User: A phenylalanine in a loop, just ahead of a short strand, marks this site on the target, a bacterial ribosome maturation factor RimP N-terminal domain-containing protein. How should I read changes to a nanobody against it?

Target: MRINFKQKELIDELINTLIKKFPEVEFIDITESPEDSESLWINVTAPNDEDKEIELRAFASDKTTDILTDYGYHILVMPTRMRIPNCLLFGE

Starting nanobody: EVQLVESGGGLVQPGGSLTLSCAASGFTGIIIRDAWYRQAPGKKRELVAGIFRGGRTAYMDSVKGRFTISRDNAKNSVYLQMNSLRAEDTAVYYCARLEPSYDEGRPVEHWGQGTLVTVSS

A model of the two together, with the target as the first chain:
């Protein structure tokens, strides 16, 4: 996937804002949507609490909608309830 | 140019302590996590400890309770506090930083040159 400088800035700010508001959240990686290479998935760990996960999804949706409206970039935040994958630990 | 420089290695007696430091420079990208790896002679390299962007840490079982990884973002540095050192901890210790790949879809790992820790009586 290719990410231009402005997308990189917006994604970096989005990740920082998410972690600040939800300190239990970890950034995992960035992947392309399997269905649309123009759409990016920001993969994060989910909060342990289901109410906090709902709050995270709503907060992230507001931020990514602003990015879509203001810049035309389709970005989704994708929480998961998995342990941190070995590829993150081993650099794969 | 990105660079990771380890320091703090040396000779220490069993039961002793050392602090390893890793100074990062030239990185402008998104960071996934920093880690310490080690490799003893004749053995495969192994992950010792990791610290993720959000601050969550992970440790190999044999170092839990003895080693602590930490990060100082203002100094762009990563540390490994090693306590209760054992002969089995003797190895070259490497600092590593993981970033997303923007071209190939796999994370890209950057490595330092290593610092030698010898635990011997």
């Amino acid at each position: 996937m290719r990410i231009n400088f402005k997308q990189k800035e917006l994604i970096d700010e989005l990740i920082n804002t998410l972690i600040k508001k939800f300190p239990e959240v970890e950034f995992i990686d960035i992947t392309e949507s399997p269905e649309d290479s123009e759409s990016l998935w920001i993969n994060v760990t989910a909060p342990n609490d289901e109410d906090k996960e709902i709050e995270l999804r709503a907060f992230a949706s507001d931020k990514t909608t602003d990015i879509l409206t203001d810049y035309g970039y389709h970005i989704l935040v994708m929480p998961t309830r998995m342990r941190i994958p070995n590829c993150l630990l081993f650099g794969e | 140019e990105v660079q990771l420089v380890e320091s703090g290695g040396g000779l220490v007696q069993p039961g002793g302590s050392l602090t390893l430091s890793c100074a990062a420079s030239g990185f402008t990208g998104i960071i996934i996590r920093d880690a310490w790896y080690r490799q003893a002679p004749g053995k495969k390299r192994e992950l010792v400890a990791g610290i993720f962007r959000g601050g969550r840490t992970a440790y190999m079982d044999s170092v839990k309770g003895r080693f602590t990884i930490s990060r100082d973002n203002a100094k762009n540095s990563v540390y490994l506090q090693m306590n209760s050192l054992r002969a089995e901890d003797t190895a070259v210790y490497y600092c590593a930083r993981l970033e997303p790949s923007y071209d190939e879809g796999r994370p890209v790992e950057h490595w330092g040159q290593g610092t030698l820790v010898t635990v011997s009586s």

Model: Nothing here comes from an experiment: structures and binding outcomes alike are computed. Each round is compared with the template, the best design so far. Numbering is sequential along each chain, with no antibody scheme.

User: What does I30Y do in the binder's CDR1?

Model: It gives a far poorer predicted binder. The isoleucine rests against target K8, I11, F27 and I30, whereas the tyrosine variant cannot be placed reliably. The ring may be too bulky for that space.

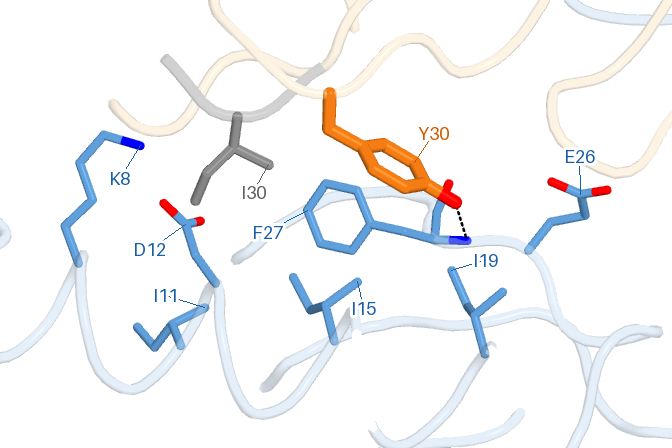
I30Y, with the old side chain gray, the new one orange and target residues, including K8, I11 and F27, blue. In every panel, a dashed line is a polar contact in that particular model; the text follows the consensus of the predictions, so the two can differ.

User: And F52E, in CDR2?

Model: This ranks far lower. The phenylalanine lies against target E26, I84, L88 and L89; with glutamate, no dependable binding arrangement emerges. A negative charge probably suits neither the hydrophobic residues nor the nearby acid.

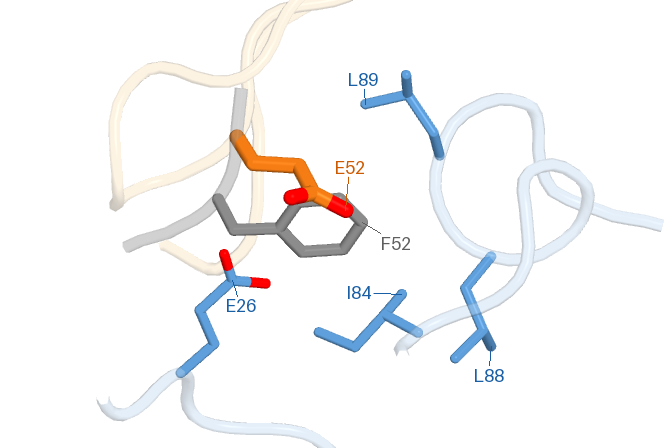
F52E with target E26, I84, L88 and L89.

User: What about R53I next door?

Model: It is predicted to be damaging. Arginine forms a salt bridge with target D12, hydrogen-bonds to N16 and leans on I15 and F27. Isoleucine cannot supply those polar interactions, and the variant's placement is uncertain.

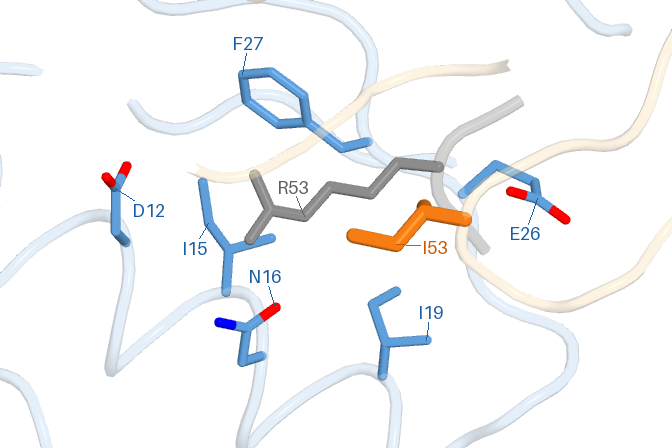
R53I with target D12, I15, N16 and F27.

User: How does R33L fare in CDR1?

Model: It ranks higher and becomes the template. Arginine's hydrogen bond to the backbone of target L88 gives way to leucine packing against that residue. Removing a long, charged side chain from hydrophobic surroundings may be what helps.

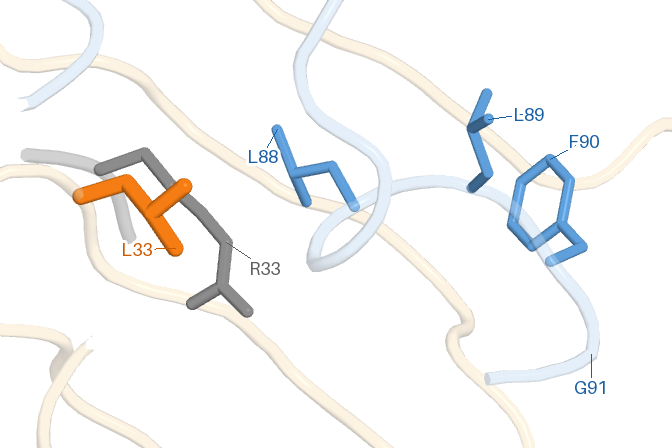
R33L with target L88, L89 and F90.

User: What happens with A58V in CDR2?

Model: The ranking hardly moves, so alanine stays. Alanine grazes target I84 while valine reaches target L88, a contact that brings no evident benefit.

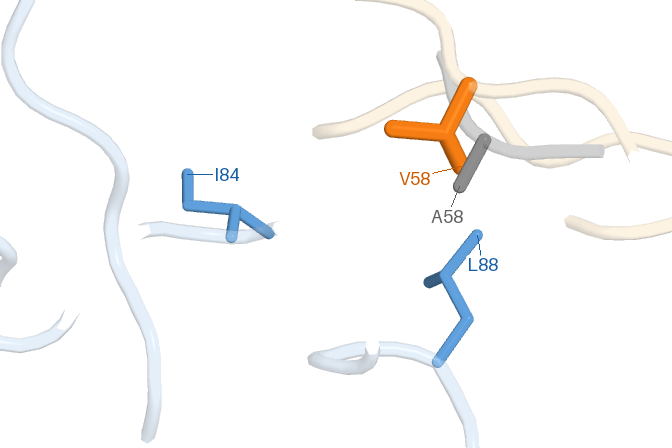
A58V with target I84 and L88.

User: And P100Y, in CDR3?

Model: This is expected to be a stronger binder and is carried forward. Proline meets only target I30; tyrosine covers target F27, D29 and I30 and hydrogen-bonds to the I30 backbone. That broader coverage plausibly helps, though the whole nanobody also shifts. Binder Y102 gains target K8, binder P107 replaces binder I32 against target D29, and binder I30 trades target I11 and I30 for I15.

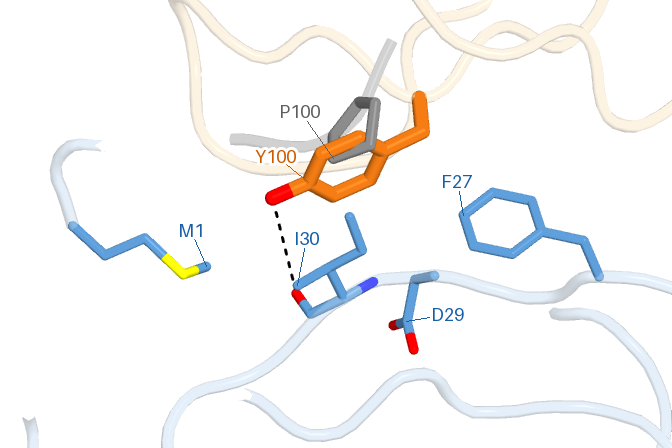
P100Y with target F27, D29 and I30.

User: What does G54A do in CDR2?

Model: It is predicted to be tolerated, without gain, so glycine remains. Alanine keeps the backbone hydrogen bond to target E26 and adds contact with target I19, while binder R56 stops resting on target E24.

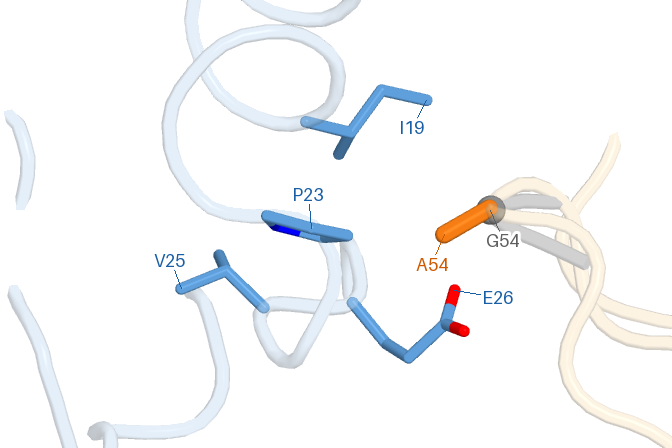
G54A with target I19, P23, V25 and E26.

User: How about Y100F?

Model: It ranks about level, and the template keeps tyrosine. Phenylalanine still covers target F27, D29 and I30 and also touches M1, but lacks the hydrogen bond. This suggests the ring matters more than the hydroxyl.

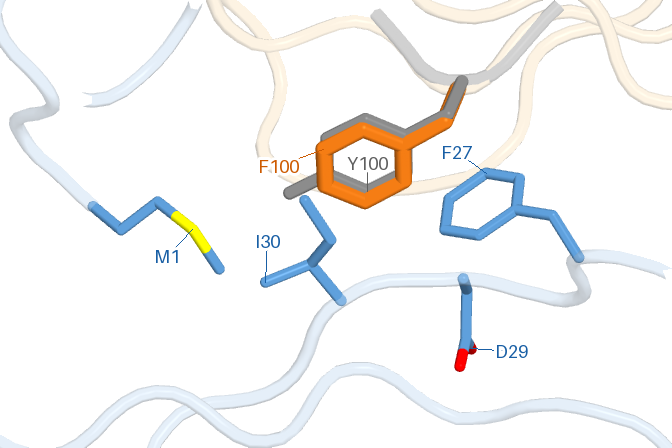
Y100F with target M1, F27, D29 and I30.

User: And A35W, in CDR1?

Model: The result is a poorer predicted binder. Neither residue touches the target consistently, and although binder R56 loses its packing against target E24, the contacts do not really explain the drop.

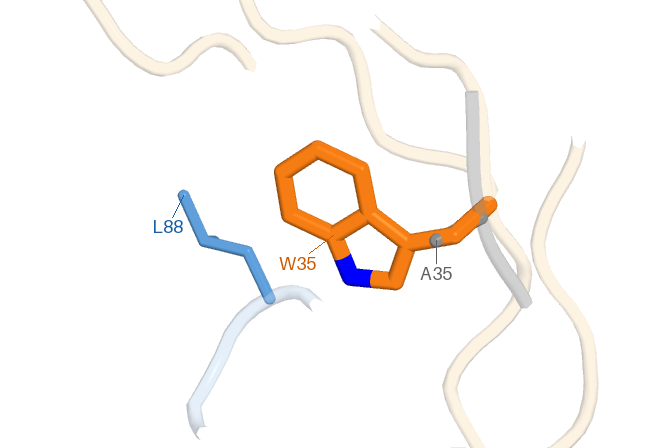
A35W with target L88.

User: What about R53E/L98D, spanning CDR2 and CDR3?

Model: Together they are predicted to be severely damaging. In the template, R53 engages target D12, I15, N16 and I19, and binder L98 sits against target L88; the variant has no trustworthy placement. Repulsion from D12 and a charge beside L88 are both plausible causes, which this round cannot separate.

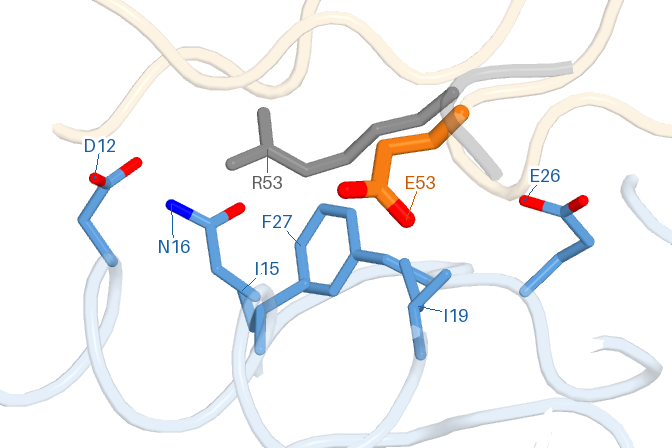
R53E, overlaid on the template's pose, with target D12, I15, N16 and I19.

User: How does L33S/G54S do, across CDR1 and CDR2?

Model: The pair is predicted to be advantageous, and both substitutions enter the template. Binder S33 only brushes target L88 and L89, where leucine packs against L88. Binder S54 retains the backbone hydrogen bond to target E26 and hydrogen-bonds to it further. That may help, but neither substitution can be credited alone.

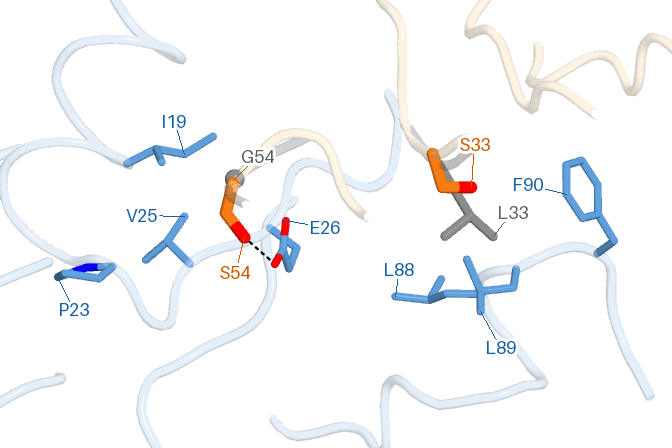
L33S/G54S with target E26, L88 and L89.

User: What does R53H do?

Model: It is expected to be a weaker binder. Histidine preserves contact with target I15 and I19 and the hydrogen bond to N16, but loses the D12 salt bridge, which is probably the main cost. Binder I30 also parts from target I15.

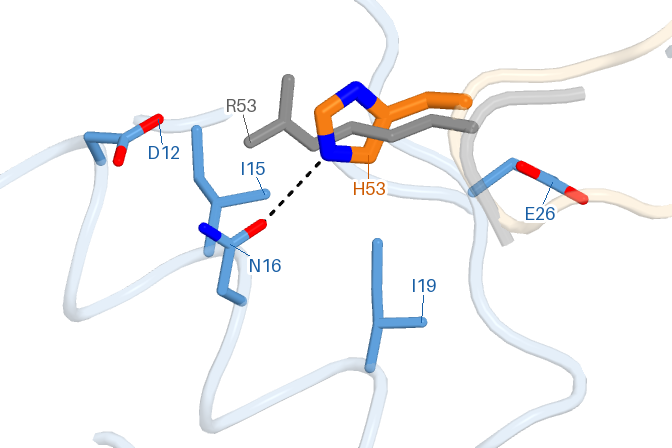
R53H with target D12, I15, N16 and I19.

User: And P107R, in CDR3?

Model: It ranks about the same and is not adopted. Proline touches target D29; arginine touches both D29 and I28, yet forms no salt bridge with the aspartate. Meanwhile, binder F52 loses target I84.

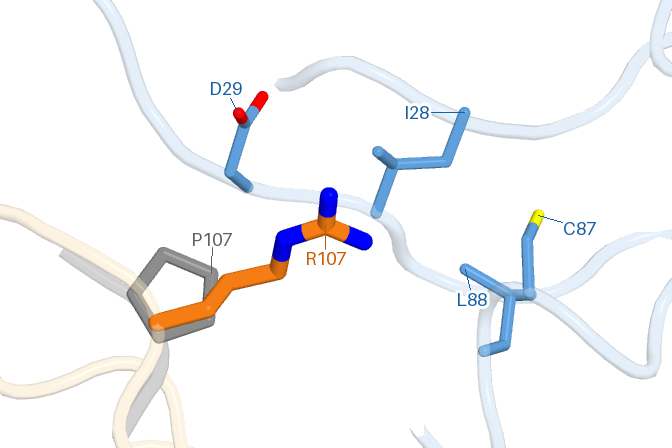
P107R with target I28 and D29.

User: What about F52Y?

Model: Tyrosine is predicted to be tolerated but no better, so phenylalanine stays. The ring keeps target E26 and exchanges I84, L88 and L89 for F90. Target F90 in turn leaves binder Y37, A96 and L98 for binder L47. Either aromatic seems acceptable here.

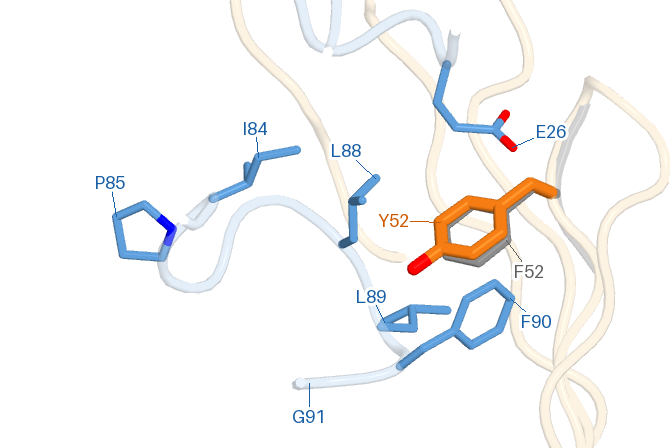
F52Y with target E26, I84, L88, L89 and F90.

User: How does D34R/G50T fare, in CDR1 and CDR2?

Model: That design ranks lower. Both original residues skim target L89; the arginine finds no lasting partner, and the threonine just grazes target C87 and L88. The nanobody shifts, bringing its I30 onto target I30 and its I32 onto target I84. Target F90 changes partners as it does with F52Y, so that exchange alone is an unlikely explanation, and neither substitution can be singled out.

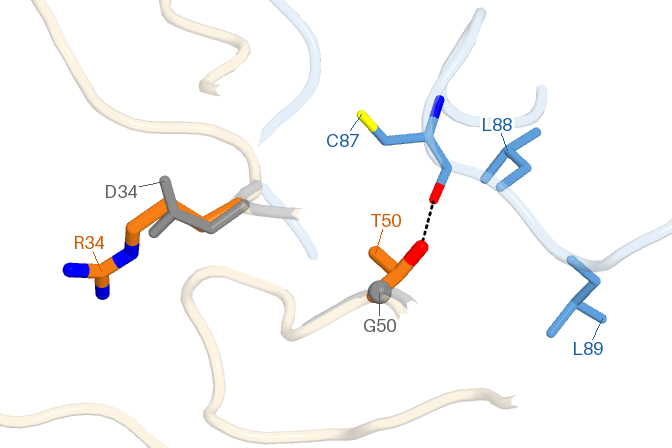
D34R/G50T with target C87, L88 and L89.

User: And Y100V/Y102K, both in CDR3?

Model: A much weaker binder is expected. Binder Y100 covers target F27, D29 and I30, and binder Y102 meets target I3, K8 and I30. Without them, the complex has no convincing modelled arrangement. Lost aromatic surface is a likely reason, though each position's share is unknown.

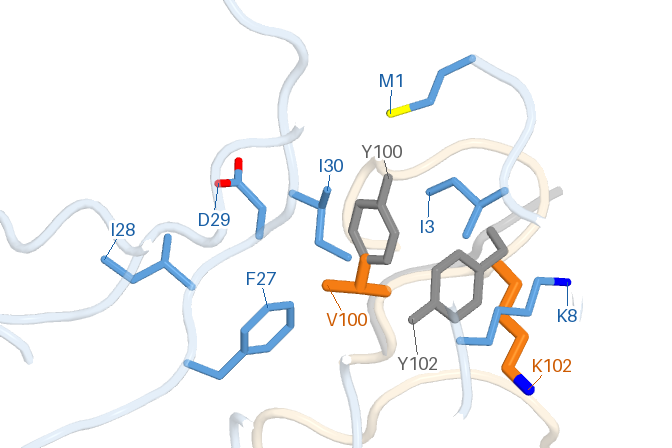
Y100V/Y102K, overlaid on the template's pose, with target I3, K8, F27, D29 and I30.

User: What does R53V do?

Model: It ranks far lower. Valine holds none of arginine's contacts with target D12, I15, N16 and I19, presumably being too short and uncharged. Binder S54 loses its backbone hydrogen bond to target E26, and binder R56 its packing against target E24. New hydrogen bonds, from the binder's T28 backbone to target K8 and its Y102 to target D12, apparently do not compensate.

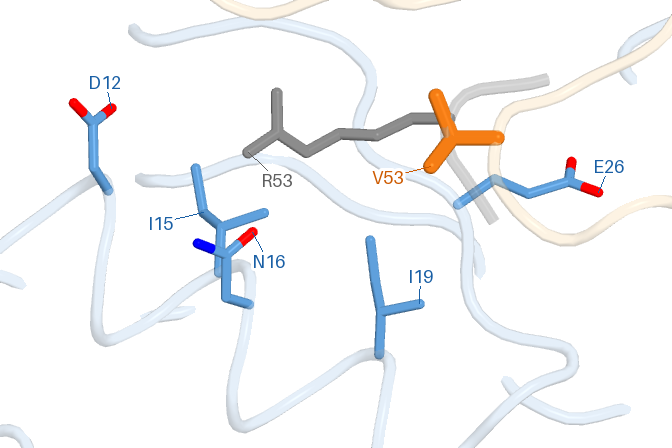
R53V with target D12, I15, N16 and I19.

User: Which design comes out best overall?

Model: The one carrying R33S/G54S/P100Y relative to the start. It is a far better predicted binder than the starting nanobody, and its interface is modelled with confidence.

Its sequence: EVQLVESGGGLVQPGGSLTLSCAASGFTGIIISDAWYRQAPGKKRELVAGIFRSGRTAYMDSVKGRFTISRDNAKNSVYLQMNSLRAEDTAVYYCARLEYSYDEGRPVEHWGQGTLVTVSS

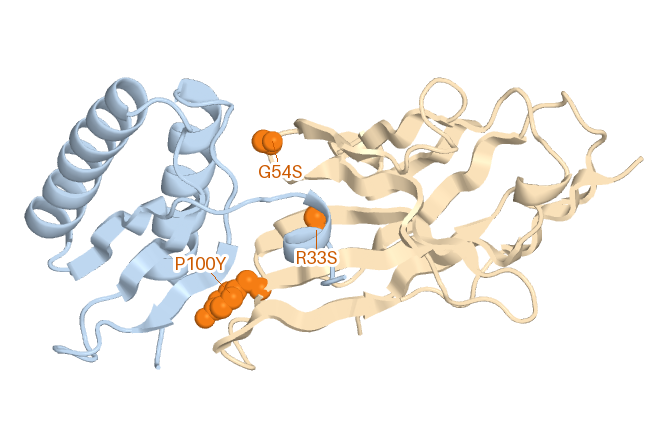
The whole final complex, with the target pale blue, the binder pale orange and side chains that differ from the start as orange spheres.

User: What does this target want from a binder?

Model: The predictions favor arginine at binder position 53, pairing with target D12 while lying along the helix at I15, N16 and I19. They favor aromatic rings at binder 52, beside target E26 and the hydrophobic stretch from I84 to F90, and at binder 100, over target F27, D29 and I30. Phenylalanine or tyrosine serves at either position.

Serines at binder 33 and 54 are favored as a pair, the latter hydrogen-bonding to target E26. Binder L98 and Y102 supply hydrophobic contact and look worth keeping, though the evidence comes only from paired substitutions.

On the binder, the predictions argue against tyrosine at 30, tryptophan at 35, arginine at 33, the D34R/G50T combination, acids facing the hydrophobic patch around target L88, and giving up the positive charge and reach at 53.